Redesigning a minibinder against a plant xylanase inhibitor domain

The target, from a xylanase inhibitor C-terminal domain-containing protein of flowering plants: MSDVAGECFQYALFFLNTVSLTYTPLILNPVSTASGYFAGDPFTDYFIGVKSIKINENFVPLNTSLLSINTEGYGGTKISTADPYTVMETTIYNAVIDTFVEELAKANVPRVASVATFGACFNSKNIVGTRGGPAVPQIDVVLQSKSVYWRIFGANSTVQVKNAVLCLGFVDGGAKPRTSIVIGGHQLENNLL

The starting binder, a 63-residue minibinder: MSLRRLLELAYAEAKASLKGAKLFYNKIVRSDDGSSTATFLFIVVDENGKPLYLVIATIELDD

Here is the predicted structure of the unmutated complex.
């Protein structure tokens, strides 16, 4: 990269369409949730402020007190590479599922049987591909204000678990998890193309 | 353009804009029309290495 950065940068700008940057402050959790040095990634305890979740134009009805970190360090939202999929406290998970299912039903995409850890799966036969992955409802993680959000498209929100079965890639974390939302890495695959 | 080359260019663009940033995560998605979108997560630190911000960079790689 560095040996050709100047010249390639100018050629790359010719091919780049848009760069969008979204900033959100990291929040201190007074009680560590990391498993220690041997977890691999020393930065697994990055907490962010989440105000709400929006699917398409619909705010997901959820208990906002779960989005705050209490004095014992419970709650809130962290990002982690140790979890392959986003894990959500049960009431948040169910509200997200219900809202997502309703949006897909409007698009005549039928729900099918759950697969393993994924509670919401769909017949993907008629779901077309887009710039952001499968044409499913967008999920916005609303950060410090309504105008600052992390938009998650189908490529990051869904998993093709088998032919014609696409699942929402979120996992139920139980009723009293240490952290209410753990945003997991939906793994980059070499075959995204 | 190869996936590796696309990653290098997208990373250079994001890093040039975010002095002091450390790459935490990346994902590239290519659609059926040949367009691609890259998402990068950076942790921005101060001069002492203290983490300050999460930055989500989204880069669209064609028209």
């Amino acid at each position: 990269m560095s040996d050709v950065a100047g010249e390639c940068f100018q050629y790359a700008l010719f091919f780049l369409n848009t760069v969008s940057l979204t900033y959100t402050p990291l929040i201190l959790n007074p009680v560590s949730t990391a498993s220690g040095y041997f977890a691999g990634d020393p930065f697994t305890d990055y907490f962010i402020g989440v105000k709400s979740i929006k699917i398409n134009e619909n705010f997901v009805p959820l208990n906002t007190s779960l989005l705050s970190i209490n004095t014992e360090g419970y709650g809130g939202t962290k990002i982690s590479t140790a979890d392959p999929y986003t894990v959500m406290e049960t009431t948040i998970y169910n509200a997200v599922i219900d809202t997502f299912v309703e949006e897909l039903a409007k698009a005549n995409v039928p729900r099918v049987a759950s697969v393993a850890t994924f509670g919401a799966c769909f017949n993907s036969k008629n779901i077309v591909g887009t710039r952001g992955g499968p044409a499913v409802p967008q999920i916005d993680v609303v950060l410090q204000s309504k105008s600052v959000y992390w938009r998650i498209f189908g490529a990051n929100s869904t998993v093709q678990v088998k032919n014609a079965v696409l699942c929402l890639g979120f996992v139920d974390g139980g009723a009293k998890p240490r952290t209410s939302i753990v945003i997991g890495g939906h793994q980059l695959e070499n075959n995204l193309l | 353009m190869s996936l590796r080359r696309l990653l290098e260019l997208a990373y250079a663009e994001a890093k040039a804009s975010l002095k002091g940033a450390k790459l935490f995560y990346n994902k590239i998605v290519r659609s059926d029309d040949g367009s691609s979108t890259a998402t990068f997560l950076f942790i921005v630190v101060d001069e002492n290495g203290k983490p300050l911000y999460l930055v989500i960079a989204t880069i669209e790689l064609d028209d």

The site centered on an exposed target strand. The binder's third strand paired with it through backbone hydrogen bonds to target T18, S20, T22, T24 and L26. Beside this seam, binder side chains met a largely hydrophobic patch around target Y46, I48, I79 and W150, and reached toward target R131 and A155. All structures and binding changes were computed, and none was checked by experiment. Each variant was compared with the reference, the best design up to that point.

1. Binder N26, in strand 1, grazed target L188, while L52, in strand 3, shared backbone hydrogen bonding with target L26. The predicted outcome of N26S and L52V was a gain in binding, and this variant became the reference. S26 brushed target E189 and L192, and V52 kept the pairing. Valine suits strands, which may have helped, but the contacts gave no clear explanation.

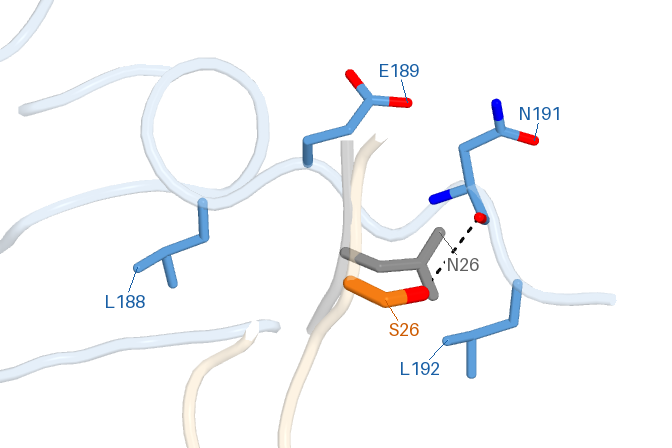
N26S near target L188, E189 and L192, with the old side chain gray, the new one orange and target residues blue. In every panel, a dashed line is a polar contact in that particular model; some don't hold up in repeat predictions, and the text doesn't count them.

2. Binder L54 paired with target T24 and lay against I48 and I79, A57 skimmed target S20 and L21, and S36 had no stable contact. S36N, L54V and A57Y were modeled together and appeared to impair binding severely, so they were dropped. No reliable pose emerged. Valine may have underfilled the hydrophobic patch, or tyrosine may have crowded the seam.

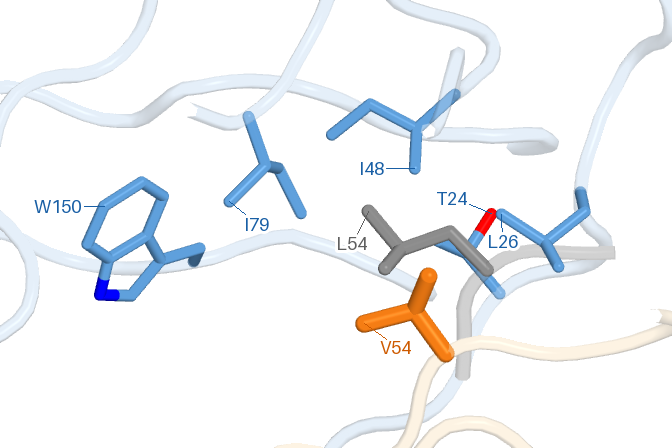
L54V beside target T24, I48 and I79.

3. Binder L9, in the helix, rested on target Y11, and S35 on target R131. L61 lightly touched target F15, L16 and R131, while D63 was free. With L9Y, S35N, L61N and D63Y, predicted binding weakened sharply, and the reference stood. The binder shifted, Y9 lost the contact, and binder S31 lost its hydrogen bonds to the backbone of target T130 and R131. Releasing that loop probably contributed.

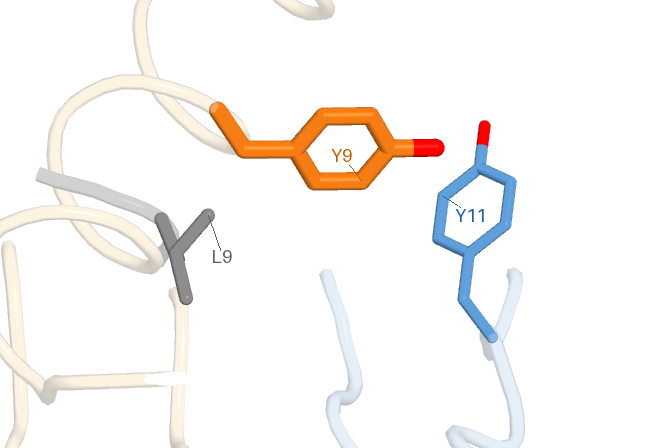
L9Y near target Y11, with the old binder laid onto the new pose.

4. Binder L18, in a loop, leaned on target Y23, whereas helix residue A12 made no lasting contact. The computed outcome of A12L and L18A was a loss of binding, and neither was kept. Neither new residue held a contact, and the pose moved, loosening binder S31 from target R131. Alanine was probably too short to cover the tyrosine ring.

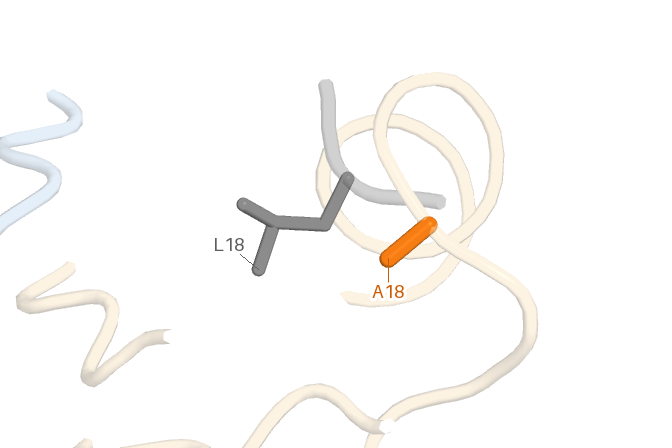
L18A, with the old binder laid onto the new pose and no target residue close enough to draw.

5. Binder E13 grazed target Y11 and V19, and I43, in strand 2, sat against target L26 and Y46. E13D and I43P appeared in the model to impair binding greatly and were discarded. D13 lost contact and P43 retained only Y46. As the pose shifted, binder L41 left target W150 and binder S31 slipped from target T130 and R131. Proline lacks a backbone NH and may have distorted the sheet.

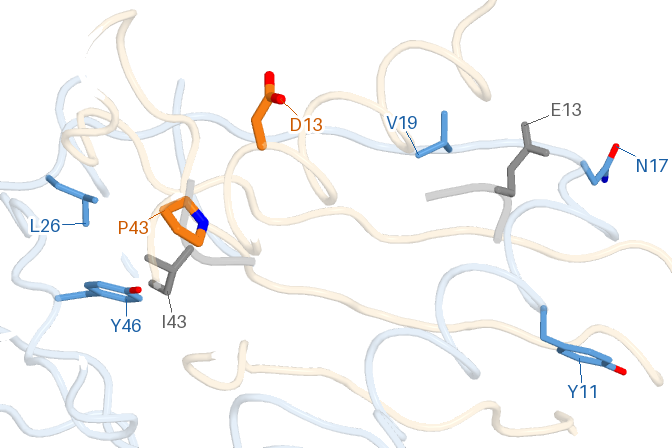
I43P and E13D with target Y11, V19, L26 and Y46.

6. Binder Y25 lay on target T81 and L188, R4 brushed target L193, R5 was free, and L61 skimmed target F15, L16 and R131. With R4V, R5G, Y25F and L61N, modeled binding weakened, leaving the reference unchanged. F25 now met target Q187, L188 and E189, and the other three made no stable contact. Glycine may have destabilized the helix, though no single cause was isolated.

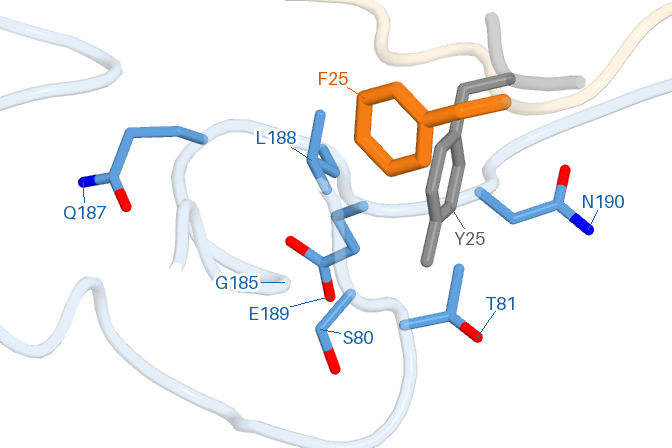
Y25F among target T81, Q187, L188 and E189.

7. Binder S31 hydrogen-bonded to the backbone of target T130 and R131. S26 only grazed target E189 and L192, as L61 did target F15, L16 and R131. The predicted outcome of S26G, S31N and L61M was a gain in binding, giving a new reference. N31 kept the R131 bond, G26 brushed target L188, M61 settled on target N17, and binder D32 reached target G129. The added packing may have been responsible.

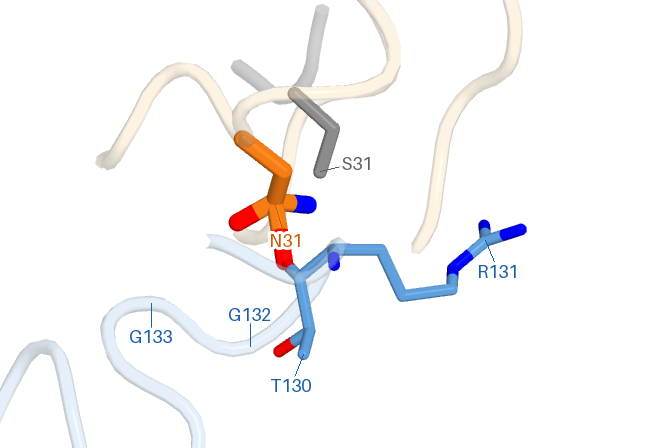
S31N beside target T130, R131 and G132.

8. Binder S17, in a loop, lightly touched target V19 and L21, and T37, in strand 2, just reached target R131. S17E and T37L appeared to enhance binding in the model and were carried forward. E17 lay against target L21 and L37 against target F153. Binder N31 gained a bond to target T130 and I56 packed on target T22, although D32 left target G129. The longer side chains plausibly filled gaps, with leucine suiting the aromatic ring.

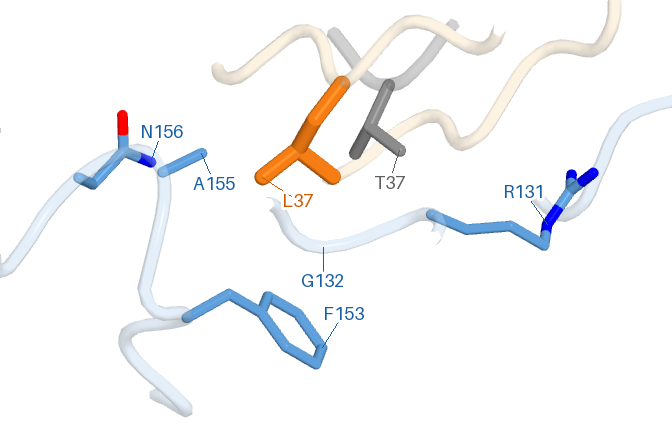
T37L near target R131, F153 and A155.

9. Binder M1 rested on target Y11, and N31 bonded to the backbone of target T130 and R131. With M1Y and N31I, predicted binding fell steeply, and both were rejected. Y1 gained a hydrogen bond to the backbone of target A12, but I31 merely lay against target R131. Isoleucine's side chain cannot hydrogen-bond, which likely cost the hold on this loop.

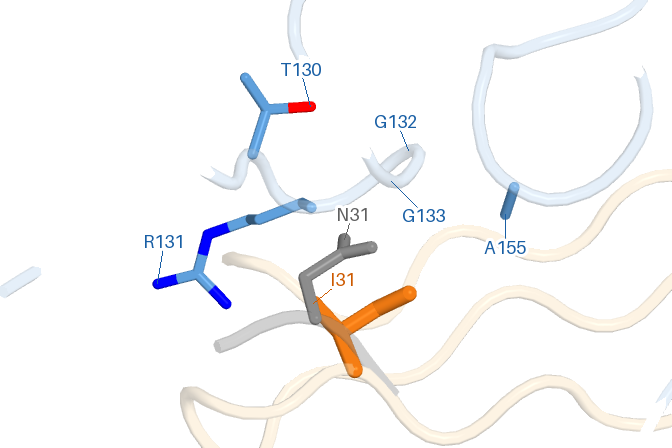
N31I beside target T130 and R131.

10. Binder V29, in strand 1, sat on target A155, S35 met target R131, and R30 had no regular partner. The computed outcome of V29S, R30E and S35T was a loss of binding, so the reference remained. S29 only skimmed target A155 and N156, T35 kept R131, and E30 stayed free. These modest contact changes did not reveal which substitution mattered.

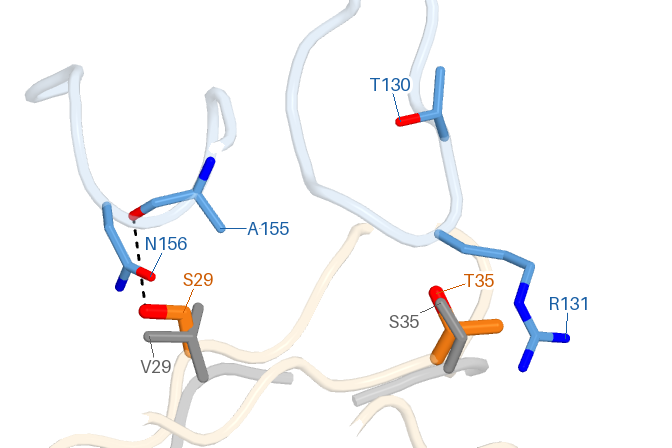
V29S and S35T with target R131, A155 and N156.

11. Binder M1 contacted target Y11, while in strand 3 I59 covered target V19 and M61 met target F15. L9 had no stable contact in this reference. M1N, L9F, I59G and M61A were predicted to impair binding heavily and were set aside. N1 and F9 were free, A61 reached target F15 and L16, and G59 only brushed target T18 and V19. Glycine probably removed useful packing and loosened the paired strand.

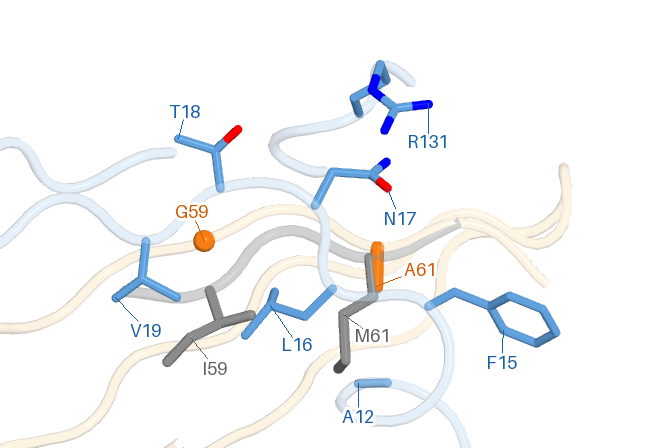
M61A and I59G along target F15, L16, T18 and V19.

12. Binder F24 lay against target Y46, I79 and T81, and V55 against target L21 and Y23. N31 bonded to target T130 and R131, and R4 was free. With R4Q, F24W, N31D and V55F, modeled binding weakened greatly, and none was kept. Q4 stayed free and the larger rings kept their partners, with W24 adding target S80. D31 touched target T130 without either hydrogen bond, possibly because aspartate cannot donate to backbone carbonyls.

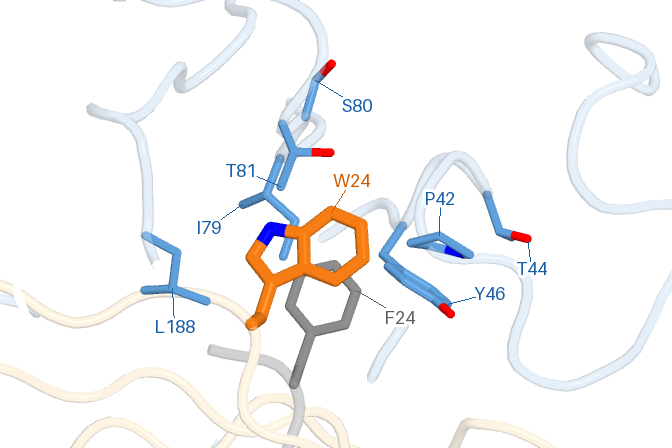
F24W among target Y46, I79, S80 and T81.

13. Binder L54, I56 and T58 paired with target T24, T22 and S20. L54 also contacted target I48 and I79, I56 target W150, and M61 target F15. The predicted outcome of L54M, I56Q, T58S and M61R was a large loss of binding, and the reference stood. The binder could not be placed with confidence. Glutamine may have been too polar for W150, and losing two beta-branched residues may have weakened the strand.

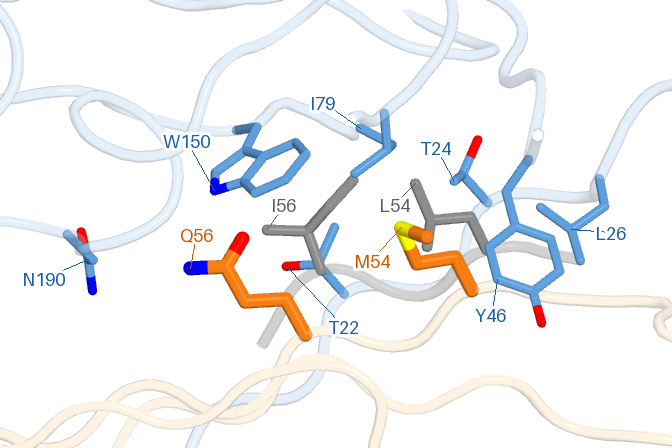
L54M and I56Q near target T22, T24, I79 and W150.

14. Binder F24 contacted target Y46, I79 and T81, and V29 target A155, while G26 and S36 had no lasting contacts. F24Y, G26S, V29S and S36G appeared in the model to enhance binding and formed the new reference. Y24 kept the same partners, and S26, S29 and G36 grazed the target. Binder E17 gained a hydrogen bond to target Y23 and E13 met target L21, perhaps outweighing the lost links from binder N31 to target R131 and V55 to target L21. V29S, also present in variant 10, was evidently tolerable here.

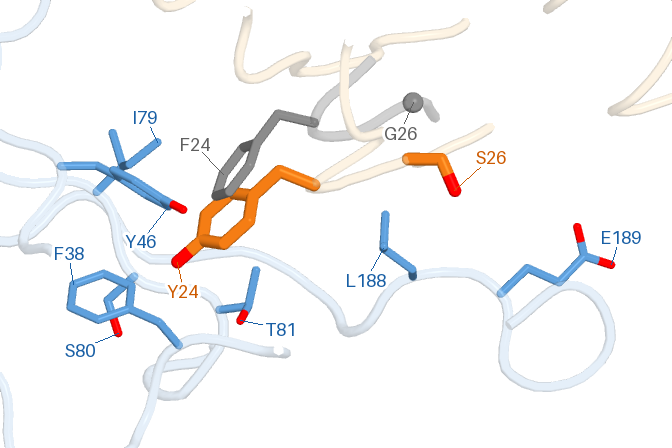
F24Y and G26S with target Y46, I79, T81 and L188.

15. Binder L37 nestled against target G132, F153 and A155, and L41 against target W150. With L37K and L41I, predicted binding weakened drastically, and both were dropped. The pose shifted, taking K37 to target N190 and L192 and leaving I41 just touching target L188. Despite new contacts near target E189, binder K27, N31 and T39 lost hydrogen bonds. A charge and an altered branch point probably fitted these hydrophobic spots poorly.

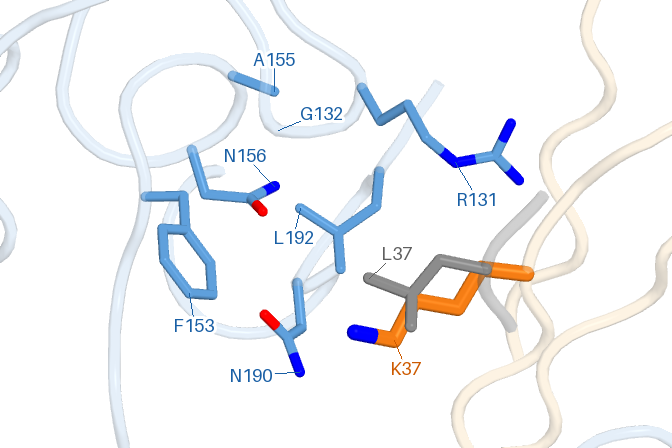
L37K with target G132, F153, A155, N190 and L192.

Variant 14 was the best overall, with a confidently modeled interface and far better predicted binding than the start. It carried S17E, F24Y, N26S, V29S, S31N, S36G, T37L, L52V and L61M.

Its sequence: MSLRRLLELAYAEAKAELKGAKLYYSKISRNDDGSGLATFLFIVVDENGKPVYLVIATIEMDD

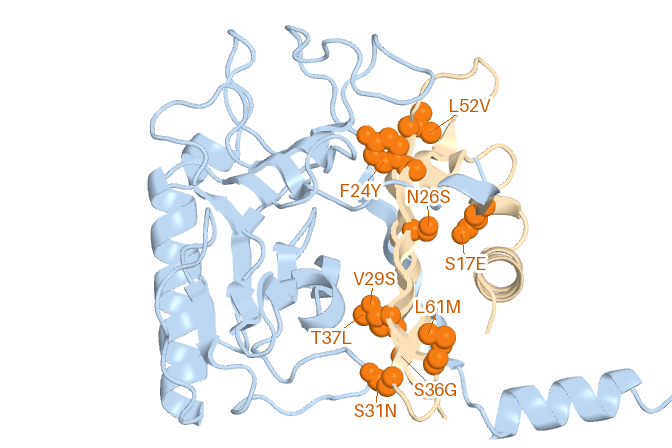
The final complex, target pale blue and binder pale orange, with side chains changed from the start as orange spheres.

The predictions favored an intact binder strand from positions 52 to 60, paired with the target's edge. Hydrophobic side chains carried the packing: L54 on target I48 and I79, I56 and L41 on target W150, I43 on target L26 and Y46, I59 on target V19, and L37 on target F153. Phenylalanine or tyrosine at binder position 24 suited target Y46, I79 and T81.

At the rim, the models favored a small hydrogen-bond donor at binder position 31 for the target's T130 loop, and glutamate at 17 for target Y23. In the final model, binder K27 and T39 bonded to target A155 and N156, and binder D62 formed a salt bridge with target R131. Although no substitution was tested alone, the predictions argued against proline at 43, glycine at 59, isoleucine or aspartate at 31, and shortened or polar replacements at the main hydrophobic contacts.